# Nanobody mutations at the interface with Parashewanella prephenate dehydrogenase

Target, prephenate dehydrogenase from Parashewanella (possibly a single domain of it): MSYQKVLEQIHQNLQLAYRKAIDLDSQLDGLKQEGKGKFSQIFNEDMGFVTKSNRFKPYVLELVEEFEELKQMPNLAESDITEIVARLGVVLQTQQAFKQQVK

Starting nanobody, numbered sequentially rather than by an antibody scheme: QVKLEESGGGLVQAGGSLRLSCAASERIFDSSVMAWFRQAPGAEREFVAVISWSDGSTYYADSVKGRFTISRDNAKVTVYLQMNNLKREDTAVYFCAVRNGRLLNVEERKYDYWGQGTQVTVSS

Here is the predicted structure of the unmutated complex.
Amino acid sequence: MSYQKVLEQIHQNLQLAYRKAIDLDSQLDGLKQEGKGKFSQIFNEDMGFVTKSNRFKPYVLELVEEFEELKQMPNLAESDITEIVARLGVVLQTQQAFKQQVK
Amino acid sequence: QVKLEESGGGLVQAGGSLRLSCAASERIFDSSVMAWFRQAPGAEREFVAVISWSDGSTYYADSVKGRFTISRDNAKVTVYLQMNNLKREDTAVYFCAVRNGRLLNVEERKYDYWGQGTQVTVSS
Repeated sequence: MSYQKVLEQIHQNLQLAYRKAIDLDSQLDGLKQEGKGKFSQIFNEDMGFVTKSNRFKPYVLELVEEFEELKQMPNLAESDITEIVARLGVVLQTQQAFKQQVK
Repeated sequence: QVKLEESGGGLVQAGGSLRLSCAASERIFDSSVMAWFRQAPGAEREFVAVISWSDGSTYYADSVKGRFTISRDNAKVTVYLQMNNLKREDTAVYFCAVRNGRLLNVEERKYDYWGQGTQVTVSS
């Protein structure tokens, strides 16, 4: 199937996003304990997710759950791939932006 | 906790048209999809059509493609199914369903909330 290669790439990027989420959520928790909770404001934007959270991990887990469903869909389409890739990109970009702000 | 109410069913001659409506009791998430399923007597419930609440993307079962059109009215929190060129095999109870999730999934087990159904009967 023509989607196998892109599905493998999505899987790899989800693993990366998850690992980053663990590290960055730990940094967020530390900042909140120091009274610097304003850094969580990067989550206030509508990111196109059902999840509403002030941490990264819940957003990555929503994508993981969606990815597992997507792989099993009898009617999987290219637009389904494009949509999850876009939102995964938003997560990765948000993670990178946060990392730059806390240097 | 979303309540769905279908309407617009009835008796129609083959080749005729009907328009079904499904109203939701409260706002649904933008990342939801709403679908129509149907169940003929003695048959399993089957997928008919689905629409994305946010961008209006649609997907149709092959058996209805070109004859049925699903649409939505976000302000009225309502989904419609326009059924044209009806055939006897379209006779069924039509159910409206919704799930929180953006994928246009055809599997009934993915849908969390269901209406009571409305009968469509196509006579020859």

All structures and effects described here are computed predictions, and none has been confirmed by experiment.

## Step 1: L103F

The L103F mutation in the nanobody's CDR3 loop makes the modelled interaction much weaker. In the starting design, L103 nestles among target residues E66, E69, L70, M73 and D80, whereas the phenylalanine variant cannot be placed with confidence. Both side chains are hydrophobic, so the larger, rigid ring is probably the wrong shape for this space. The starting design remains the current lead.

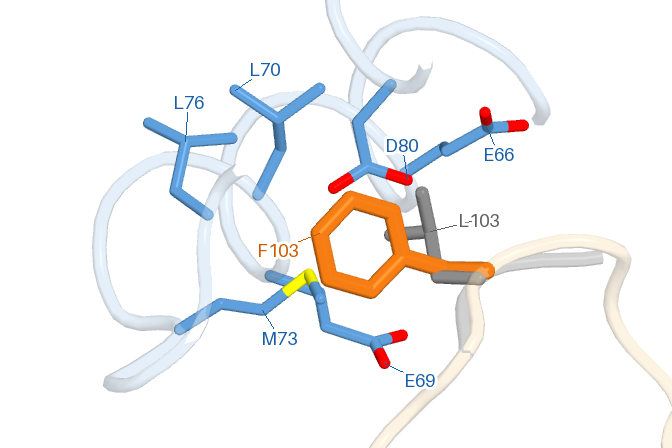
L103F overlaid on the earlier pose, with the old side chain in gray, the new one in orange and target residues including E66, L70 and M73 in blue. Here and below, any dashes link polar atoms that lie close in one sampled model; the discussion ignores those that don't recur across predictions.

## Step 2: R102G

With R102G, also in CDR3, the modelled interaction weakens sharply. The arginine forms a salt bridge with target E66, donates a hydrogen bond to the backbone of target G48 and lies against target R87 despite their like charges. Glycine has no side chain to supply these contacts and may also loosen the loop. No reliable pose emerges, and R102 is kept.

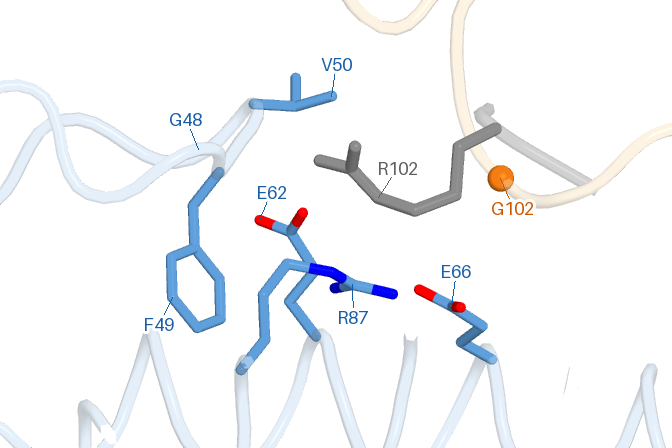
R102G superimposed on the earlier pose, near target G48, E66 and R87.

## Step 3: L104I

L104I gives a weaker modelled interaction and is set aside. This CDR3 leucine hydrogen-bonds to target N75 through its backbone, which isoleucine could do in principle, yet the variant's placement is uncertain. The contacts do not explain the loss, although branching closer to the backbone may disturb the loop's shape.

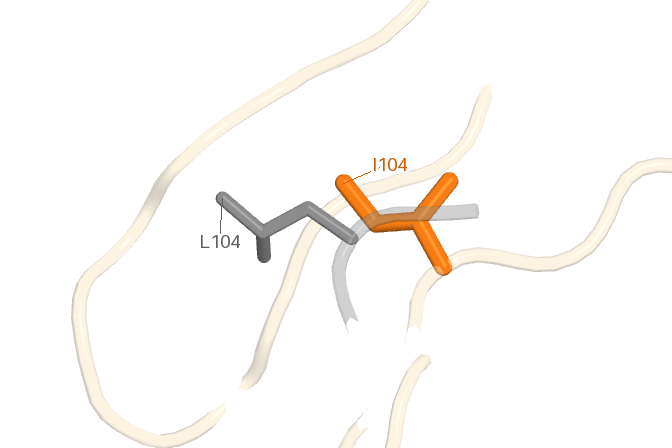
L104I in close-up, with no target residue near enough to be drawn.

## Step 4: V106P

The modelled interaction gets stronger with V106P. Valine and proline at this CDR3 position both rest against target P74 and N75, so no new contact accounts for the gain. One possibility is that proline restrains the backbone in a useful conformation in this version of the loop. The V106P design becomes the current lead.

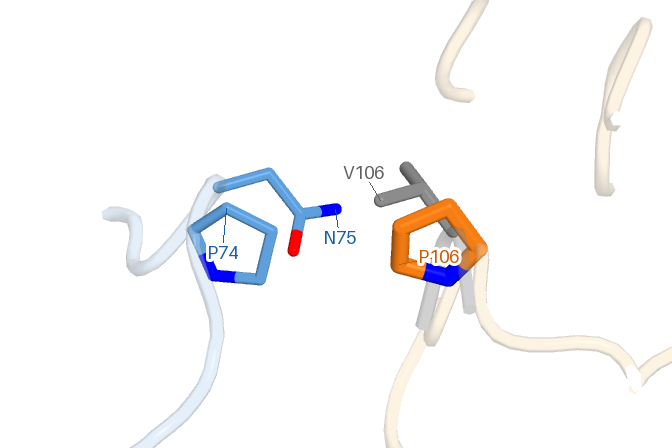
V106P beside target P74 and N75.

## Step 5: N105W

N105W leaves the modelled interaction far weaker than that of the current lead. The CDR3 asparagine hydrogen-bonds to target E69, while the tryptophan variant has no dependable pose. A small amide suits a nearby carboxylate, and the bulky indole probably cannot offer a hydrogen bond from the same space. N105 stays.

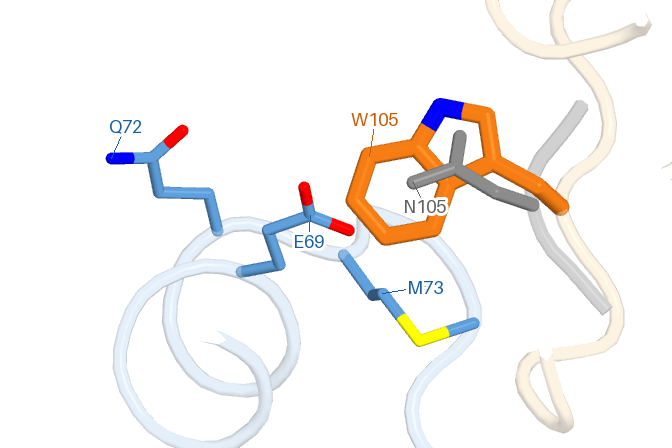
N105W with target E69, Q72 and M73.

## Step 6: K110Y

Introducing K110Y in CDR3 strengthens the modelled interaction. The lysine lies against target E69 without forming a salt bridge, so its positive charge may contribute little. Tyrosine touches the same residue, and its broad ring plausibly covers the glutamate side chain better. The current lead now carries V106P and K110Y.

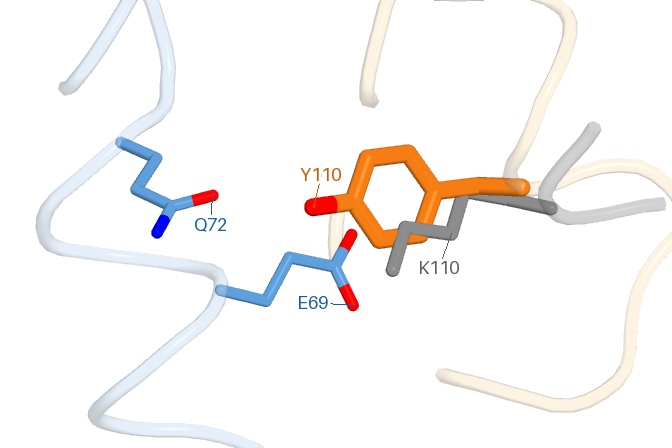
K110Y next to target E69 and Q72.

## Step 7: P106V

The reversion P106V leaves the modelled interaction about the same. Valine meets target P74 and N75 just as proline does, and nanobody E107 gains a contact with P74. The advantage of proline in step 4 therefore seems to depend on context, since it is not evident with Y110 present. The current lead retains P106.

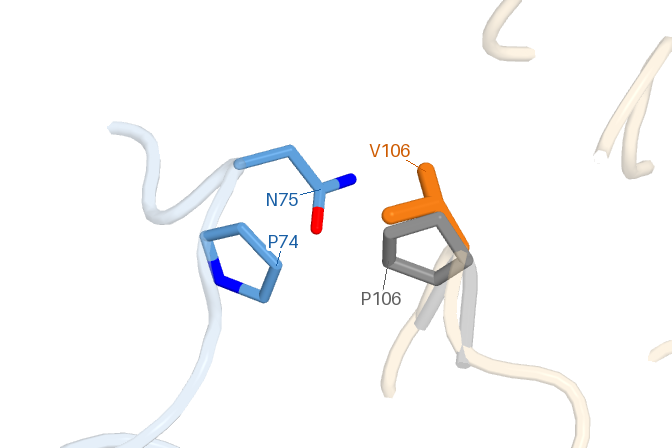
P106V alongside target P74 and N75.

## Step 8: Y110S

A large drop in modelled strength follows Y110S. Where tyrosine sits firmly against target E69, the short serine only grazes it. Both residues carry a hydroxyl, which suggests that this group is of little use without the reach and surface of the ring. The mutation is discarded.

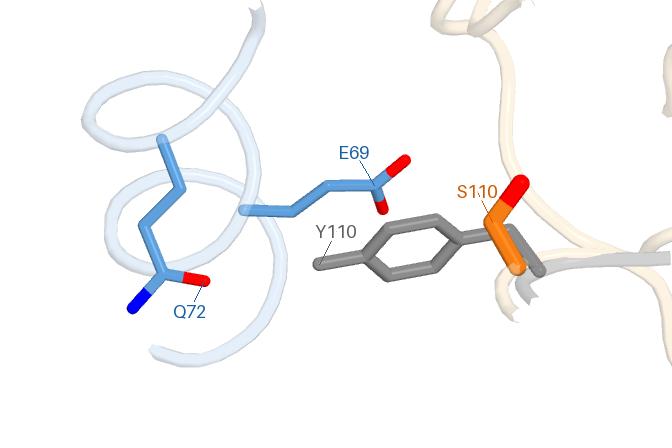
Y110S near target E69 and Q72.

## Step 9: S31A, D55G and E107D

Together, S31A, D55G and E107D produce no appreciable change in the modelled interaction. In the current lead, CDR1 residue S31 only brushes target V50, CDR3 residue E107 only brushes target P74, and CDR2 residue D55 has no lasting contact. None of the replacements touches the target consistently, which fits peripheral roles for these positions. The set is not carried forward.

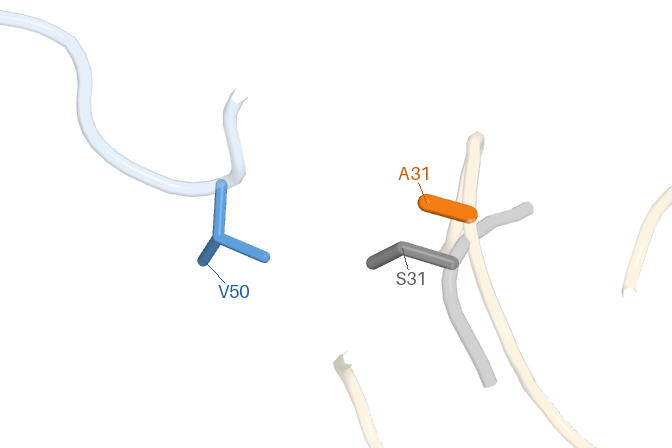
S31A with target V50.

## Step 10: R99T

The modelled interaction becomes much weaker with R99T. Near the start of CDR3, R99 forms a salt bridge with target E69, the glutamate also engaged by nanobody N105 and Y110. Threonine is short and uncharged, and the variant cannot be positioned reliably. Loss of the charge pair is the likely cause, and the arginine is retained.

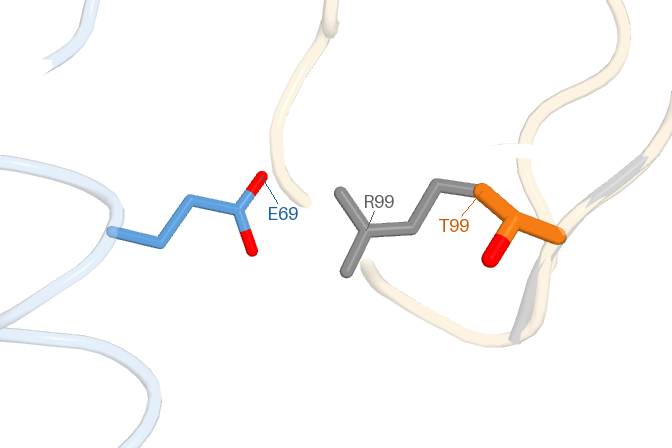
R99T laid over the earlier pose, beside target E69.

## Step 11: Y59H

Y59H, in CDR2, weakens the modelled interaction. Tyrosine leans against target N75, and histidine keeps that contact while adding a hydrogen bond to the same residue. The contacts alone thus do not explain the result. A hydrogen bond that competes with water may be worth less than the larger tyrosine ring, and the current lead keeps Y59.

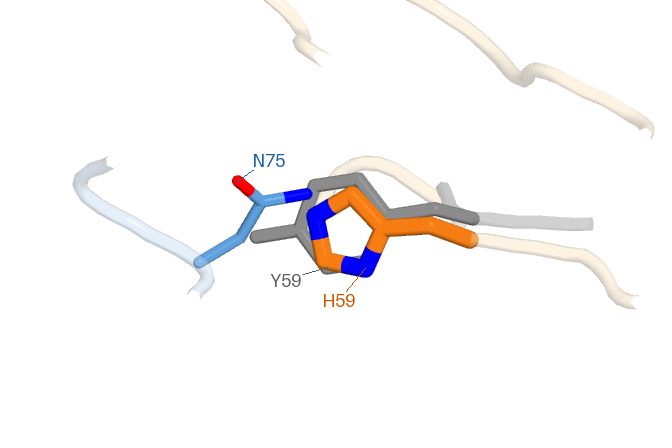
Y59H next to target N75.

## Step 12: L104N

With L104N, the modelled interaction is far weaker, so the leucine stays. The variant lacks a trustworthy pose, leaving the fate of the backbone hydrogen bond to target N75 unknown. Because isoleucine also loses ground, though less than polar asparagine, both the shape and the hydrophobicity of leucine may help support the loop.

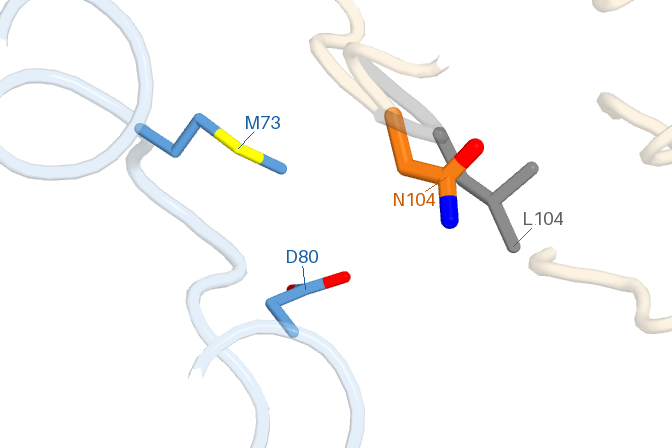
L104N overlaid on the earlier pose, with target M73 and D80.

## Step 13: Y110N

Y110N greatly weakens the modelled interaction and is not adopted. The tyrosine lies along target E69, whereas the asparagine variant yields no convincing arrangement on the target. Taken with the serine result, this suggests that a small polar side chain cannot stand in for the ring.

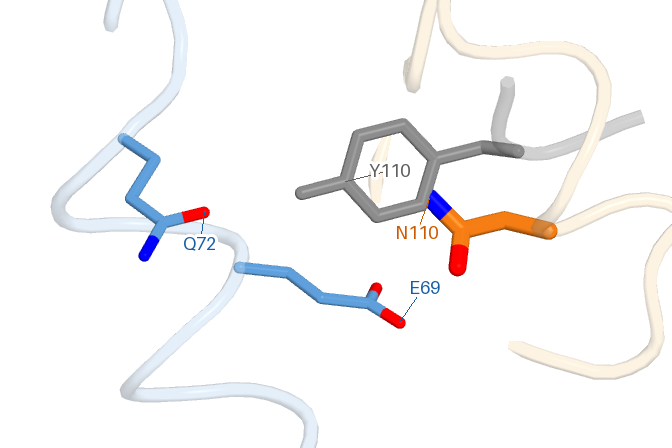
Y110N with target E69 and Q72.

## Step 14: S31A, V33A and E107D

The combination of S31A, V33A and E107D makes the modelled interaction stronger. In CDR1, A31 lightly touches target G48 and V50, where serine grazed only V50, and position 33 has no persistent target contact before or after. In CDR3, D107 gives up a marginal contact with target P74.

These small differences do not explain the gain. Comparison with step 9 hints at an indirect effect of V33A, but that variant also contained D55G, so no single mutation can be credited. All three join V106P and K110Y in the current lead.

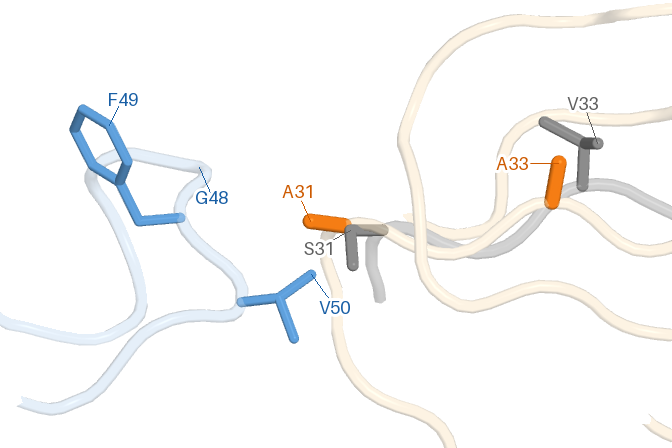
S31A and V33A with target G48, F49 and V50.

## Step 15: P106H

P106H makes the modelled interaction much weaker. Histidine preserves the contact that proline makes with target P74, but elsewhere in CDR3, nanobody R102 loses its packing with target E66 and settles against target E83. The larger, more polar ring may therefore shift the loop beyond its own position. Proline is kept.

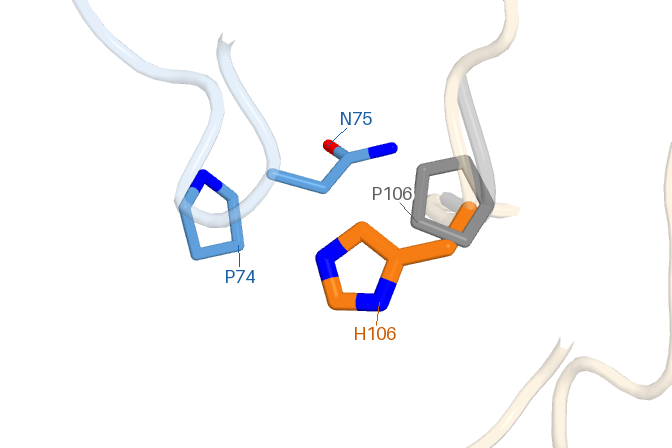
P106H beside target P74 and N75.

## Step 16: A31R, P106V and Y110F

Modelled strength falls steeply when A31R, P106V and Y110F are combined. R31 lies against target G48 and hydrogen-bonds to its backbone, V106 touches target N75 as well as P74, and F110 still meets target E69. Meanwhile, nanobody N100 loses its contact with target V50.

That loss, the bulk and charge of the arginine, or the missing tyrosine hydroxyl could each contribute, and this variant does not separate them. P106V was neutral in step 7, though in a different background. The current lead is unchanged.

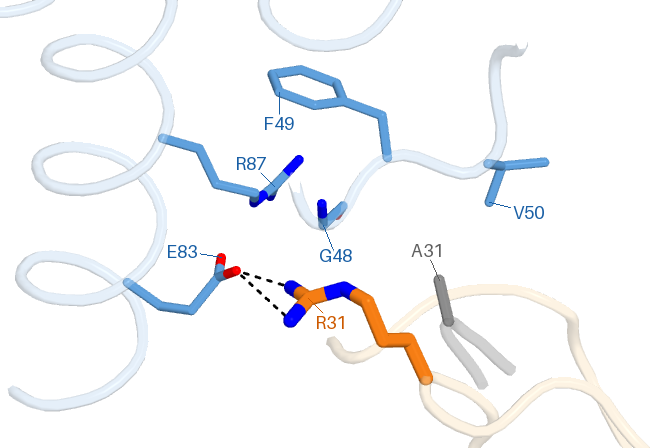
A31R with target G48, F49, V50, E83 and R87.

## Step 17: A31D, L103D and P106I

A31D, L103D and P106I jointly give a far weaker modelled interaction, with no secure placement on the target. L103D puts a negative charge where leucine sat among target L70, M73 and the acidic E66, E69 and D80, making it a plausible cause. However, the aspartate near target G48 and V50 and the isoleucine near target P74 may also matter. None is retained.

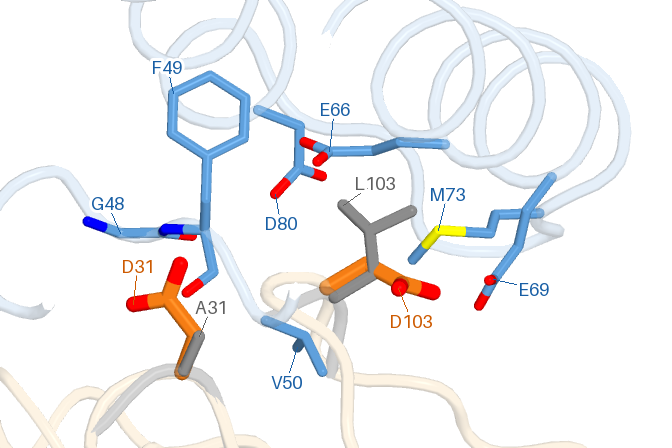
L103D and A31D superimposed on the earlier pose, with target residues including V50, E66, E69 and D80.

## Step 18: L103K

The modelled interaction gets much weaker with L103K, and the variant's pose is unresolved. A positive charge might seem suited to target E66, E69 and D80, but leucine also contacts the nonpolar L70 and M73. Alongside L103F, this result suggests a site that prefers a hydrophobic side chain of leucine's size despite its acidic surroundings. L103 remains.

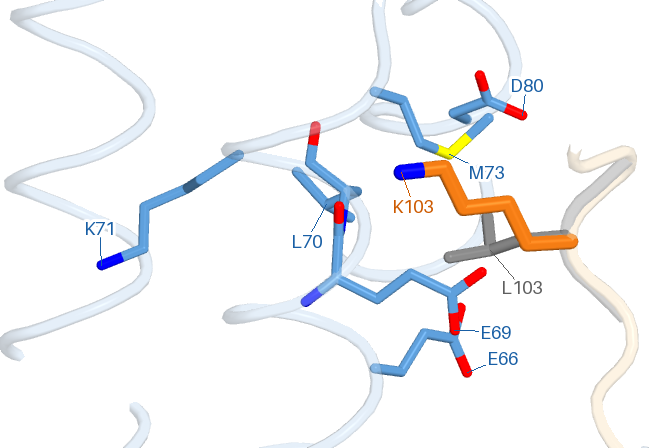
L103K laid over the earlier pose, among target residues including E66, E69, L70, M73 and D80.

## Step 19: A31T, N100W and N105F

Combining A31T, N100W and N105F weakens the modelled interaction by a wide margin and leaves no well-defined pose. In the current lead, A31 skims target G48 and V50, N100 rests on V50, and N105 hydrogen-bonds to target E69. Phenylalanine cannot make that bond, and the result echoes N105W, although the other mutations may share responsibility. The current lead stands.

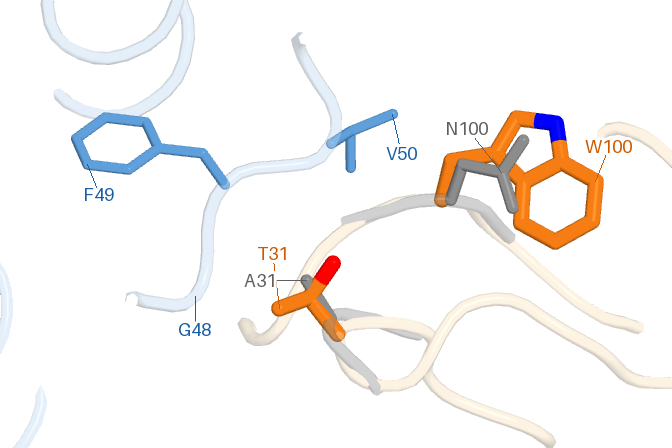
N100W and A31T overlaid on the earlier pose, near target G48, F49 and V50.

## The final design and what the target favors

The best design is the one from step 14, carrying S31A, V33A, V106P, E107D and K110Y. Its modelled interaction is much stronger than that of the starting nanobody, and its interface is predicted with moderate confidence.

Final nanobody: QVKLEESGGGLVQAGGSLRLSCAASERIFDASAMAWFRQAPGAEREFVAVISWSDGSTYYADSVKGRFTISRDNAKVTVYLQMNNLKREDTAVYFCAVRNGRLLNPDERYYDYWGQGTQVTVSS

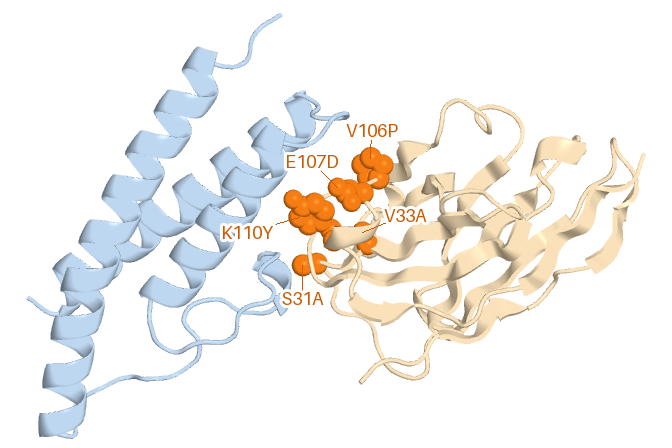
The whole final complex, with the target in pale blue, the nanobody in pale orange and the side chains that differ from the start as orange spheres.

The predictions favor an interface carried mainly by CDR3, with L103 seated against target L70, M73 and the neighboring acidic residues. Around target E69, they favor an arginine at nanobody position 99 for a salt bridge, an asparagine at 105 for a hydrogen bond and a tyrosine at 110 for packing. Arginine is also preferred over glycine at 102, where it pairs with target E66 in the starting design and with target E83 in the final one.

At the target's P74 and N75 loop, the predictions favor nanobody Y59, L104 and a compact nonpolar residue at 106, where valine matched proline in one background. The final model also includes a salt bridge from nanobody R27 to target E45 and a contact from nanobody N100 to target V50, neither tested in isolation. Nanobody positions 31, 33 and 107 accept smaller side chains, which help as a group.

The changes to avoid, according to the predictions, are a charge or an aromatic ring at 103, loss of the arginine at 99 or 102, a bulky aromatic at 105 and a small polar residue at 110. Histidine at 59 or 106 and isoleucine or asparagine at 104 are also disfavored.